# A nanobody against a carboxymuconolactone decarboxylase family protein

A tryptophan near the start of the chain is the landmark of this largely helical site. The target is a carboxymuconolactone decarboxylase family protein from Bacillota, possibly a single domain of it, and the binder is a nanobody. All structures here are computed, so every effect on binding is a prediction rather than a measurement.

Target: MARNHWTILGELDPELNDKITAWRTQLVNDNTKLERKYRELINVAMACILKQEPVILAHAKLAYQNGATKDEILGTVEQVLTMGGFPSFRMAMLTLDEFFHEEEQK

Starting nanobody: QVQLQESGGGLVQAGGSLRLSCAASGSTDDIYAMGWYRQAPGKQREFVAISEDGITTYAGSVKGRFTISRDNAKNTVYLQMNSLEPEDTAVYYCNVIKGYKDYWGQGTQVTVSA

The predicted pose of the binder on its target:
């Protein structure tokens, strides 16, 4: 993995990095208050608003793996319009174009 | 852009271990996520594990038995598979997310005999 903000934090403040990693891992993997499908759809919407293409794709795939339909993922991206505007929506649709039209498992 | 080469598959008895490797080459800067999927004959490809944004996530069926790790210097992701069961028999595929696209390897066969 190339250098990123987690690598940098791990070098500069490893105790905080460890705590954040544990907390994030719990929310991603073990949050019992909301089923994984819905957590991943929320992550798709947030990533769209934050304009992070690889995050959008990763969490759309995780939502699908956890039982979300492609229609539900599309609806989530459409909901982004309410608070993310057209630029976030356009980027999300372009990012997920191949994902939405995929007939074979990749 | 990104070329992926898996290795380390083979035949192993139940209870045994294997370590898969996936080396990424080509345009490997800014790889966001690296992970593993598998496909048994007649079944859909299913998620196994992913290393994404510093967090590792596992499918329930492999949690506790499999460990994903990376070698940043070699752009290589590993899957350590312990306590293998016949149900783990599949072709294992490396998957990489860079930008708005994902990339897939050719796959490596893992066969677990009783």
């Amino acid at each position: 993995m190339a250098r990123n903000h987690w690598t940098i934090l791990g070098e500069l403040d490893p105790e905080l990095n460890d705590k954040i990693t544990a907390w994030r891992t719990q929310l991603v993997n073990d949050n019992t208050k909301l089923e994984r499908k819905y957590r991943e759809l929320i992550n798709v919407a947030m990533a769209c608003i934050l304009k992070q293409e690889p995050v959008i794709l990763a969490h759309a795939k995780l939502a699908y793996q956890n039982g979300a339909t492609k229609d539900e993922i599309l609806g989530t991206v459409e909901q982004v319009l309410t608070m993310g505007g057209f630029p976030s929506f356009r980027m999300a649709m372009l990012t997920l174009d191949e994902f939405f039209h995929e007939e074979e498992q990749k | 852009q990104v070329q992926l080469q898996e290795s380390g598959g083979g035949l192993v008895q139940a209870g045994g271990s294997l370590r898969l490797s996936c080396a990424a080459s080509g345009s490997t800067d800014d790889i966001y996520a690296m992970g593993w999927y598998r496909q048994a004959p007649g079944k859909q490809r299913e998620f196994v594990a992913i290393s994404e944004d510093g967090i590792t996530t596992y499918a329930g069926s492999v949690k506790g038995r499999f460990t994903i790790s990376r070698d940043n210097a070699k752009n290589t992701v590993y899957l350590q598979m312990n306590s293998l069961e016949p149900e783990d028999t599949a072709v294992y595929y490396c998957n990489v997310i860079k930008g708005y696209k994902d990339y897939w390897g050719q796959g490596t066969q893992v066969t677990v005999s009783a």

Numbering runs sequentially along each chain, not by an antibody scheme. Every replacement is in the binder, and each design is compared with the incumbent, the best so far. The first incumbent is the starting nanobody, which has no dependable placement on the target.

## The CDR loops and the edges of the site

Design 1, p.Asp29Phe in CDR1, ranks about level with the incumbent. The new ring only grazes target Arg3, and the starting sequence stays.

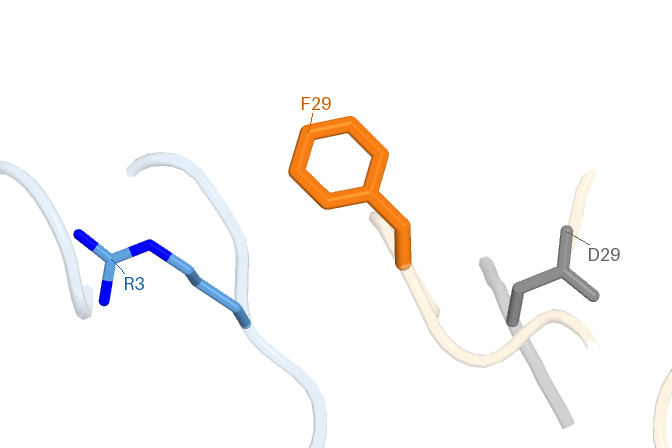
Binder p.Asp29Phe near target Arg3, with the old side chain gray, the new one orange and target residues blue. Here and below, any dashes link polar atoms that lie close in one sampled model; the text follows the consensus of the predictions, so the two can differ.

Design 2, p.Lys101Arg in CDR3, leaves predicted binding essentially unchanged. Arginine preserves the positive charge and merely brushes target Leu57 and Glu98. It is not kept.

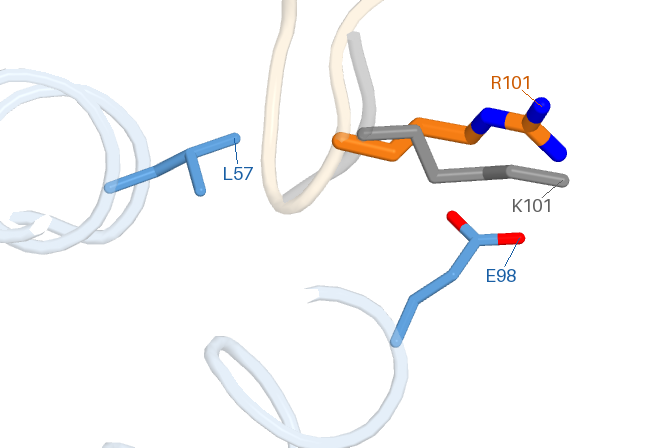
Binder p.Lys101Arg with target Leu57 and Glu98.

Design 3, p.Asp53Val + p.Asn95Asp + p.Gly99Ile, scores below the incumbent. These CDR2 and CDR3 positions are not reliably placed before or after, so contacts cannot explain the decline.

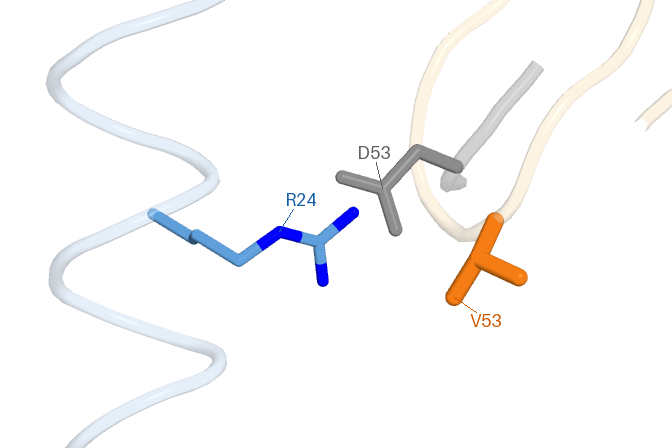
Binder p.Asp53Val near target Arg24, with the old binder laid onto the new pose.

Design 4, p.Tyr100Ser in CDR3, is predicted to improve binding greatly. The nanobody now docks in a defined way, with Ser100 against target Glu53 and Thr95. A plausible inference is that tyrosine is too bulky here, while a small polar side chain lets the loop settle. This becomes the incumbent.

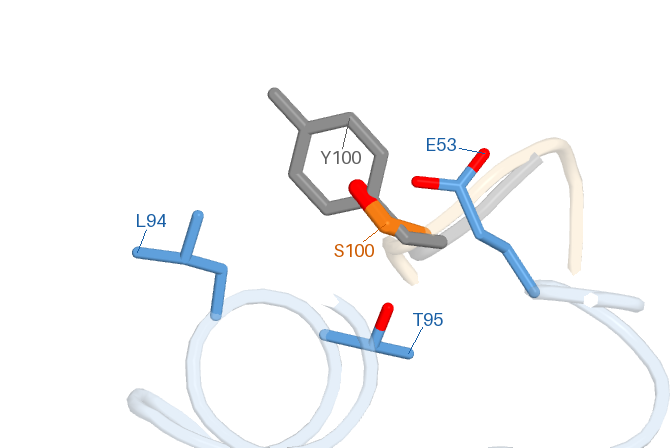
Binder p.Tyr100Ser with target Glu53, Leu94 and Thr95.

Design 5 applies p.Lys101Arg to that background and ranks lower. Lysine lightly touches target Leu57 and Glu98, whereas arginine keeps only the Leu57 contact, and binder Asp102 comes to rest on that leucine too. The broader charged group appears to offer no advantage beside the glutamate, so lysine stays.

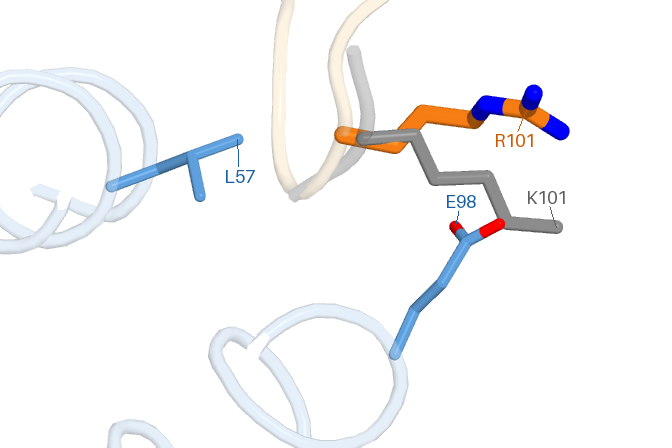
Binder p.Lys101Arg beside target Leu57 and Glu98.

## The Arg24 helix and the Pro54 patch

Design 6, p.Ile55Leu in CDR2, is computed to be unfavorable. Isoleucine lies across target Arg24, Thr25 and Val28, and leucine loses Thr25. Binder Thr57 gains a hydrogen bond to target Arg36, but binder Gln44 and Glu52 lose their packing against target Gln105 and His59, respectively. Moving the side chain's branch point seems to worsen the fit.

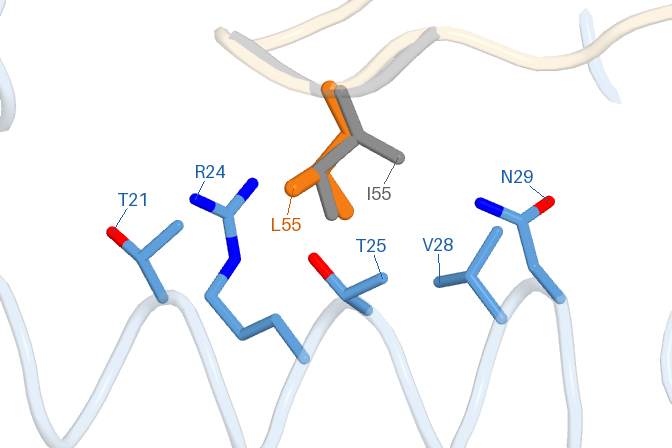
Binder p.Ile55Leu with target Arg24, Thr25 and Val28.

With design 7, p.Asp30Trp + p.Tyr32Leu + p.Asn95Trp, the modelled interface deteriorates sharply, and the docking becomes uncertain. In the incumbent, Tyr32 of CDR1 covers a nonpolar patch of target Pro54, Val55 and Ala58, while binder Asp30 and Asn95 only skim target Met1 and Lys61, respectively. Either losing the ring or adding the bulky tryptophans could be responsible.

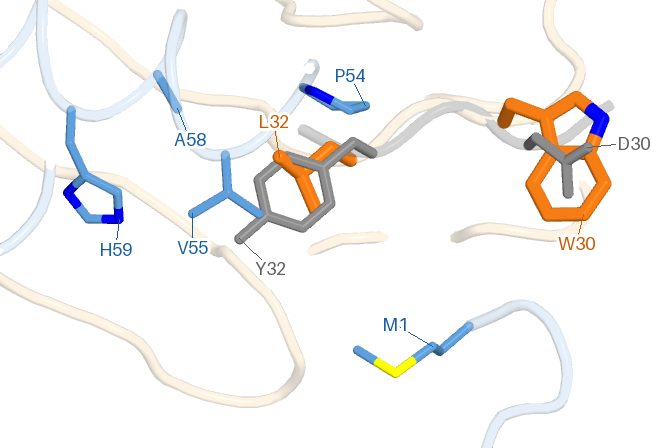
Binder p.Tyr32Leu + p.Asp30Trp near target Met1, Pro54, Val55 and Ala58.

Design 8 revisits p.Asp29Phe and scores below the incumbent. A faint contact with target Met1 gives way to packing against target Arg3. Elsewhere, binder Lys63 loses its salt bridge to target Asp30, and binder Gln44 and Asn72 part from target Gln105 and Ala2. The local gain apparently does not repay those losses.

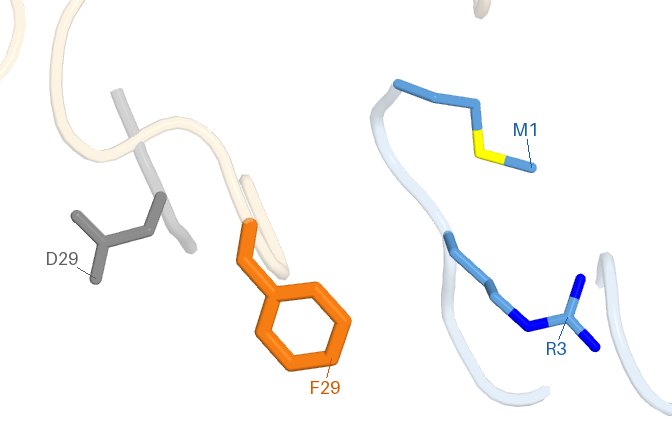
Binder p.Asp29Phe with target Met1 and Arg3.

Design 9, p.Ile55Glu, is predicted to impair binding severely. Isoleucine's packing along target Arg24, Thr25 and Val28 gives way to an unresolved pose. Despite the nearby arginine, this spot probably calls for hydrocarbon contact rather than a negative charge.

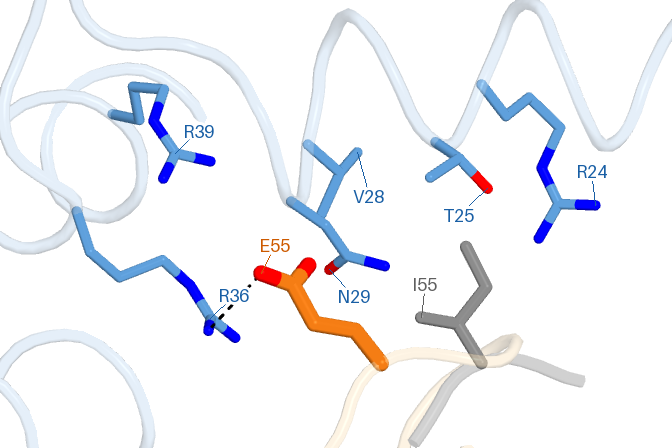
Binder p.Ile55Glu near target Arg24, Thr25, Val28 and Arg36.

Design 10, p.Asp29Met + p.Asp30Trp + p.Tyr32Met, ranks far lower, with no trustworthy placement. The binder aspartates had only marginal contact with target Met1, whereas the tyrosine covered the Pro54 patch. Flexible methionine may be a poor substitute for a flat ring, but p.Asp30Trp is also shared with design 7, so the cause stays open.

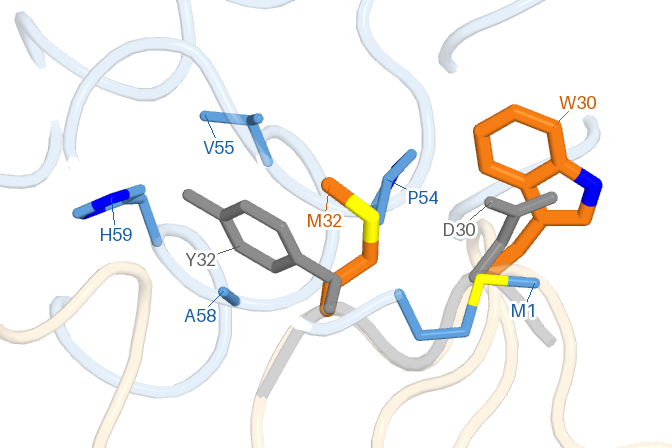
Binder p.Tyr32Met + p.Asp30Trp near target Met1, Pro54, Val55 and Ala58, with the variant laid onto the earlier design's pose.

## The polar network and the Leu57 helix

Design 11, p.Tyr32Ser + p.Asp53Gly + p.Thr57Ile, is computed to be strongly unfavorable and no longer docks convincingly. In the incumbent, Asp53 of CDR2 hydrogen-bonds to target Trp6 and holds target Arg24 through a salt bridge and a backbone hydrogen bond. Binder Thr57 hydrogen-bonds to target Asn29. The replacements remove these polar side chains along with the Tyr32 ring, so their costs cannot be separated.

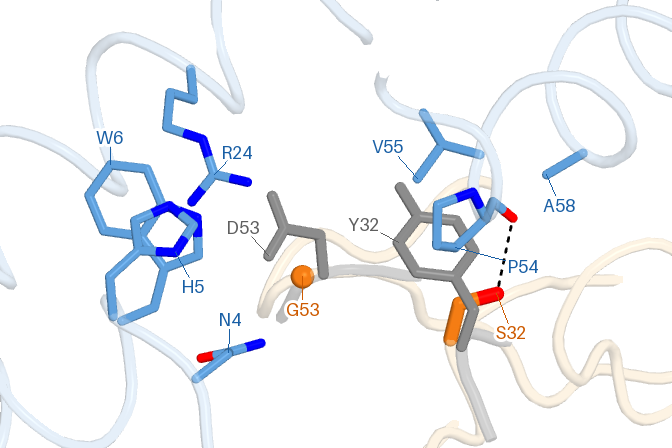
Binder p.Tyr32Ser + p.Asp53Gly near target Trp6, Arg24, Pro54, Val55 and Ala58.

Design 12, p.Asn95Tyr + p.Gly99Tyr + p.Lys101Gln, scores far below the incumbent, and its pose is unreliable. The original CDR3 residues make only glancing contacts with the target: Asn95 with Lys61, Gly99 with Glu53 and Pro54, and Lys101 with Leu57 and Glu98. The added rings may crowd the loop, and glutamine gives up the charge facing Glu98.

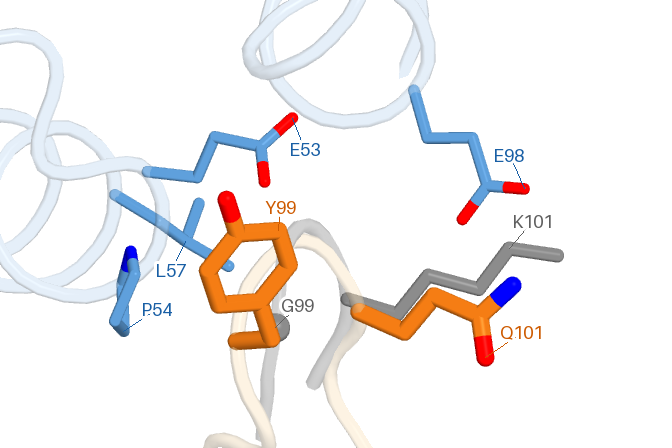
Binder p.Gly99Tyr + p.Lys101Gln near target Glu53, Pro54, Leu57 and Glu98, with the variant laid onto the earlier design's pose.

For design 13, p.Thr56Asp + p.Thr57Ala + p.Gly99Thr, the modelled interface deteriorates markedly. Binder Asp56 keeps the backbone hydrogen bond to target Asn29, but Ala57, lacking a hydroxyl, loses its own bond to that residue. Binder Thr99 presses more closely on target Glu53 and Pro54, while binder Tyr32 leaves Pro54 and binder Glu52 loses a hydrogen bond to target His59. New contacts, from binder Tyr37 to target Gln65 and from binder Tyr58 and Lys63 to target Asn29, evidently do not compensate.

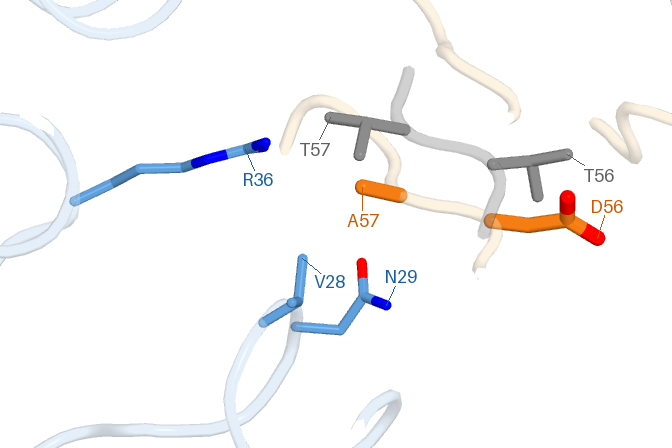
Binder p.Thr57Ala + p.Thr56Asp with target Val28, Asn29 and Arg36.

## The hydrophobic contacts and the His59 surface

Design 14, p.Ile55Val, ranks lower. Like leucine, the shorter valine keeps target Arg24 and Val28 but misses Thr25. Binder Arg70 picks up target Met1 as binder Asn72 leaves target Ala2. In this background, both the length and the branching of isoleucine seem to matter.

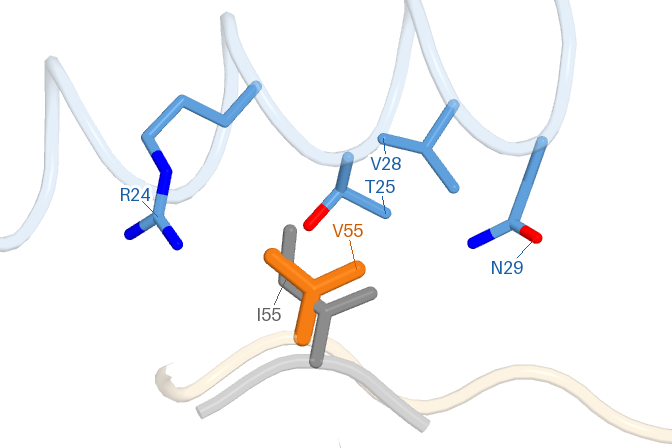
Binder p.Ile55Val with target Arg24, Thr25 and Val28.

Design 15, p.Ile97Thr in CDR3, is predicted to impair binding heavily. Isoleucine nestles among target Pro54, Leu57, Ala58 and Lys61, and with threonine the docking loses definition. Threonine is similarly branched but smaller and polar, which suggests that this position is a hydrophobic anchor.

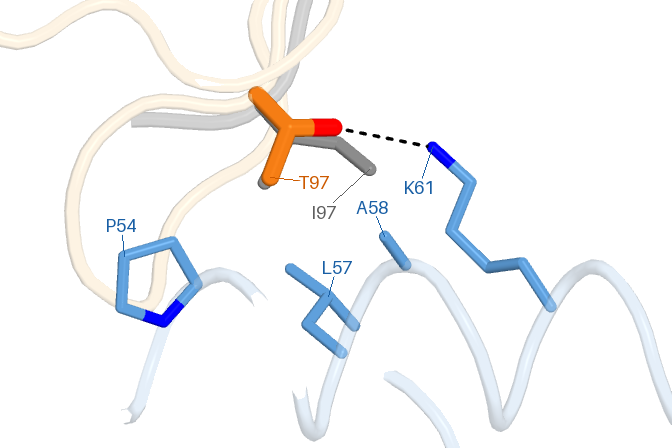
Binder p.Ile97Thr near target Pro54, Leu57, Ala58 and Lys61.

Design 16, p.Tyr32Phe, is computed to be unfavorable. The ring still covers target Pro54, Val55 and Ala58, although binder Ile97 loses contact with target Lys61. The tyrosine hydroxyl seems to help, but the contacts do not show how.

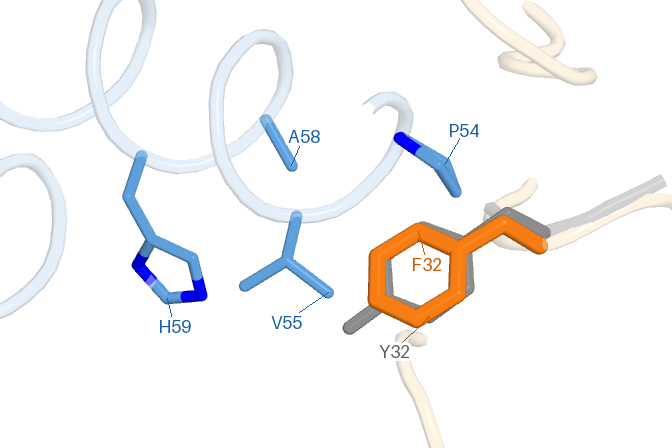
Binder p.Tyr32Phe with target Pro54, Val55, Ala58 and His59.

Design 17, p.Ile50Met + p.Glu52Phe + p.Ile55Leu in CDR2, scores far above the incumbent and replaces it. Binder Met50 sits against target Leu62, which isoleucine hardly reached. Binder Phe52 gives up glutamate's hydrogen bond to target His59 but lies against both His59 and Leu62, while binder Leu55 retains only target Arg24. Binder Tyr37 gains contact with target Gln65 and binder Thr57 bonds to target Arg36, as binder Asn72 leaves target Ala2. Since p.Ile55Leu alone ranks lower, the gain probably comes from better nonpolar coverage around Leu62, though neither Met50 nor Phe52 is tested alone.

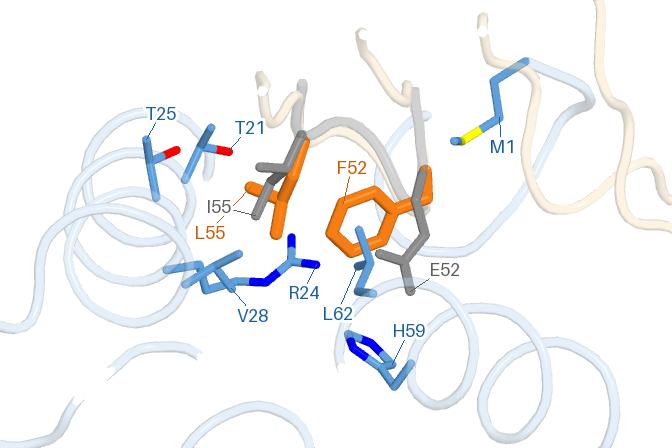
Binder p.Ile55Leu + p.Glu52Phe with target Arg24, Thr25, Val28, His59 and Leu62.

## What the target wants

Design 17 is the best overall, carrying p.Ile50Met + p.Glu52Phe + p.Ile55Leu + p.Tyr100Ser. It ranks far higher than the start, and its interface is predicted with confidence.

Final nanobody: QVQLQESGGGLVQAGGSLRLSCAASGSTDDIYAMGWYRQAPGKQREFVAMSFDGLTTYAGSVKGRFTISRDNAKNTVYLQMNSLEPEDTAVYYCNVIKGSKDYWGQGTQVTVSA

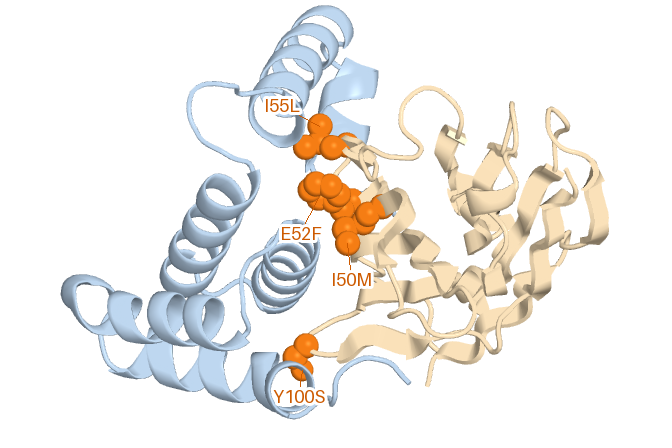
The whole final complex, with the target pale blue, the binder pale orange and side chains that differ from the start shown as orange spheres.

The predictions favor nonpolar coverage of the target helix running from Pro54 to Gln65. Binder Tyr32 and Ile97 serve its Pro54 end, Met50 and Phe52 cover Leu62, and framework Tyr37 and Phe47 meet Gln65. Binder position 100 does best with small, polar serine in place of tyrosine. Position 55 favors an aliphatic side chain against target Arg24, with isoleucine ahead in single comparisons although the best design carries leucine.

Polar partners complete the modelled interface. Binder Asp53 engages target Trp6 and Arg24, binder Thr56 bonds through the backbone to target Asn29, and binder Thr57 bonds to target Asn29 and Arg36. Binder Lys63, Lys101 and Asp102 form salt bridges with target Asp30, Glu98 and Lys61, respectively.

In the binder, the predictions argue against glutamate at 55, threonine at 97 and giving up Tyr32, and they show no benefit from phenylalanine at 29 or arginine at 101. Large aromatics at 30, 95 or 99 and the removal of Asp53 or Thr57 also warrant caution, although that evidence comes only from combined replacements.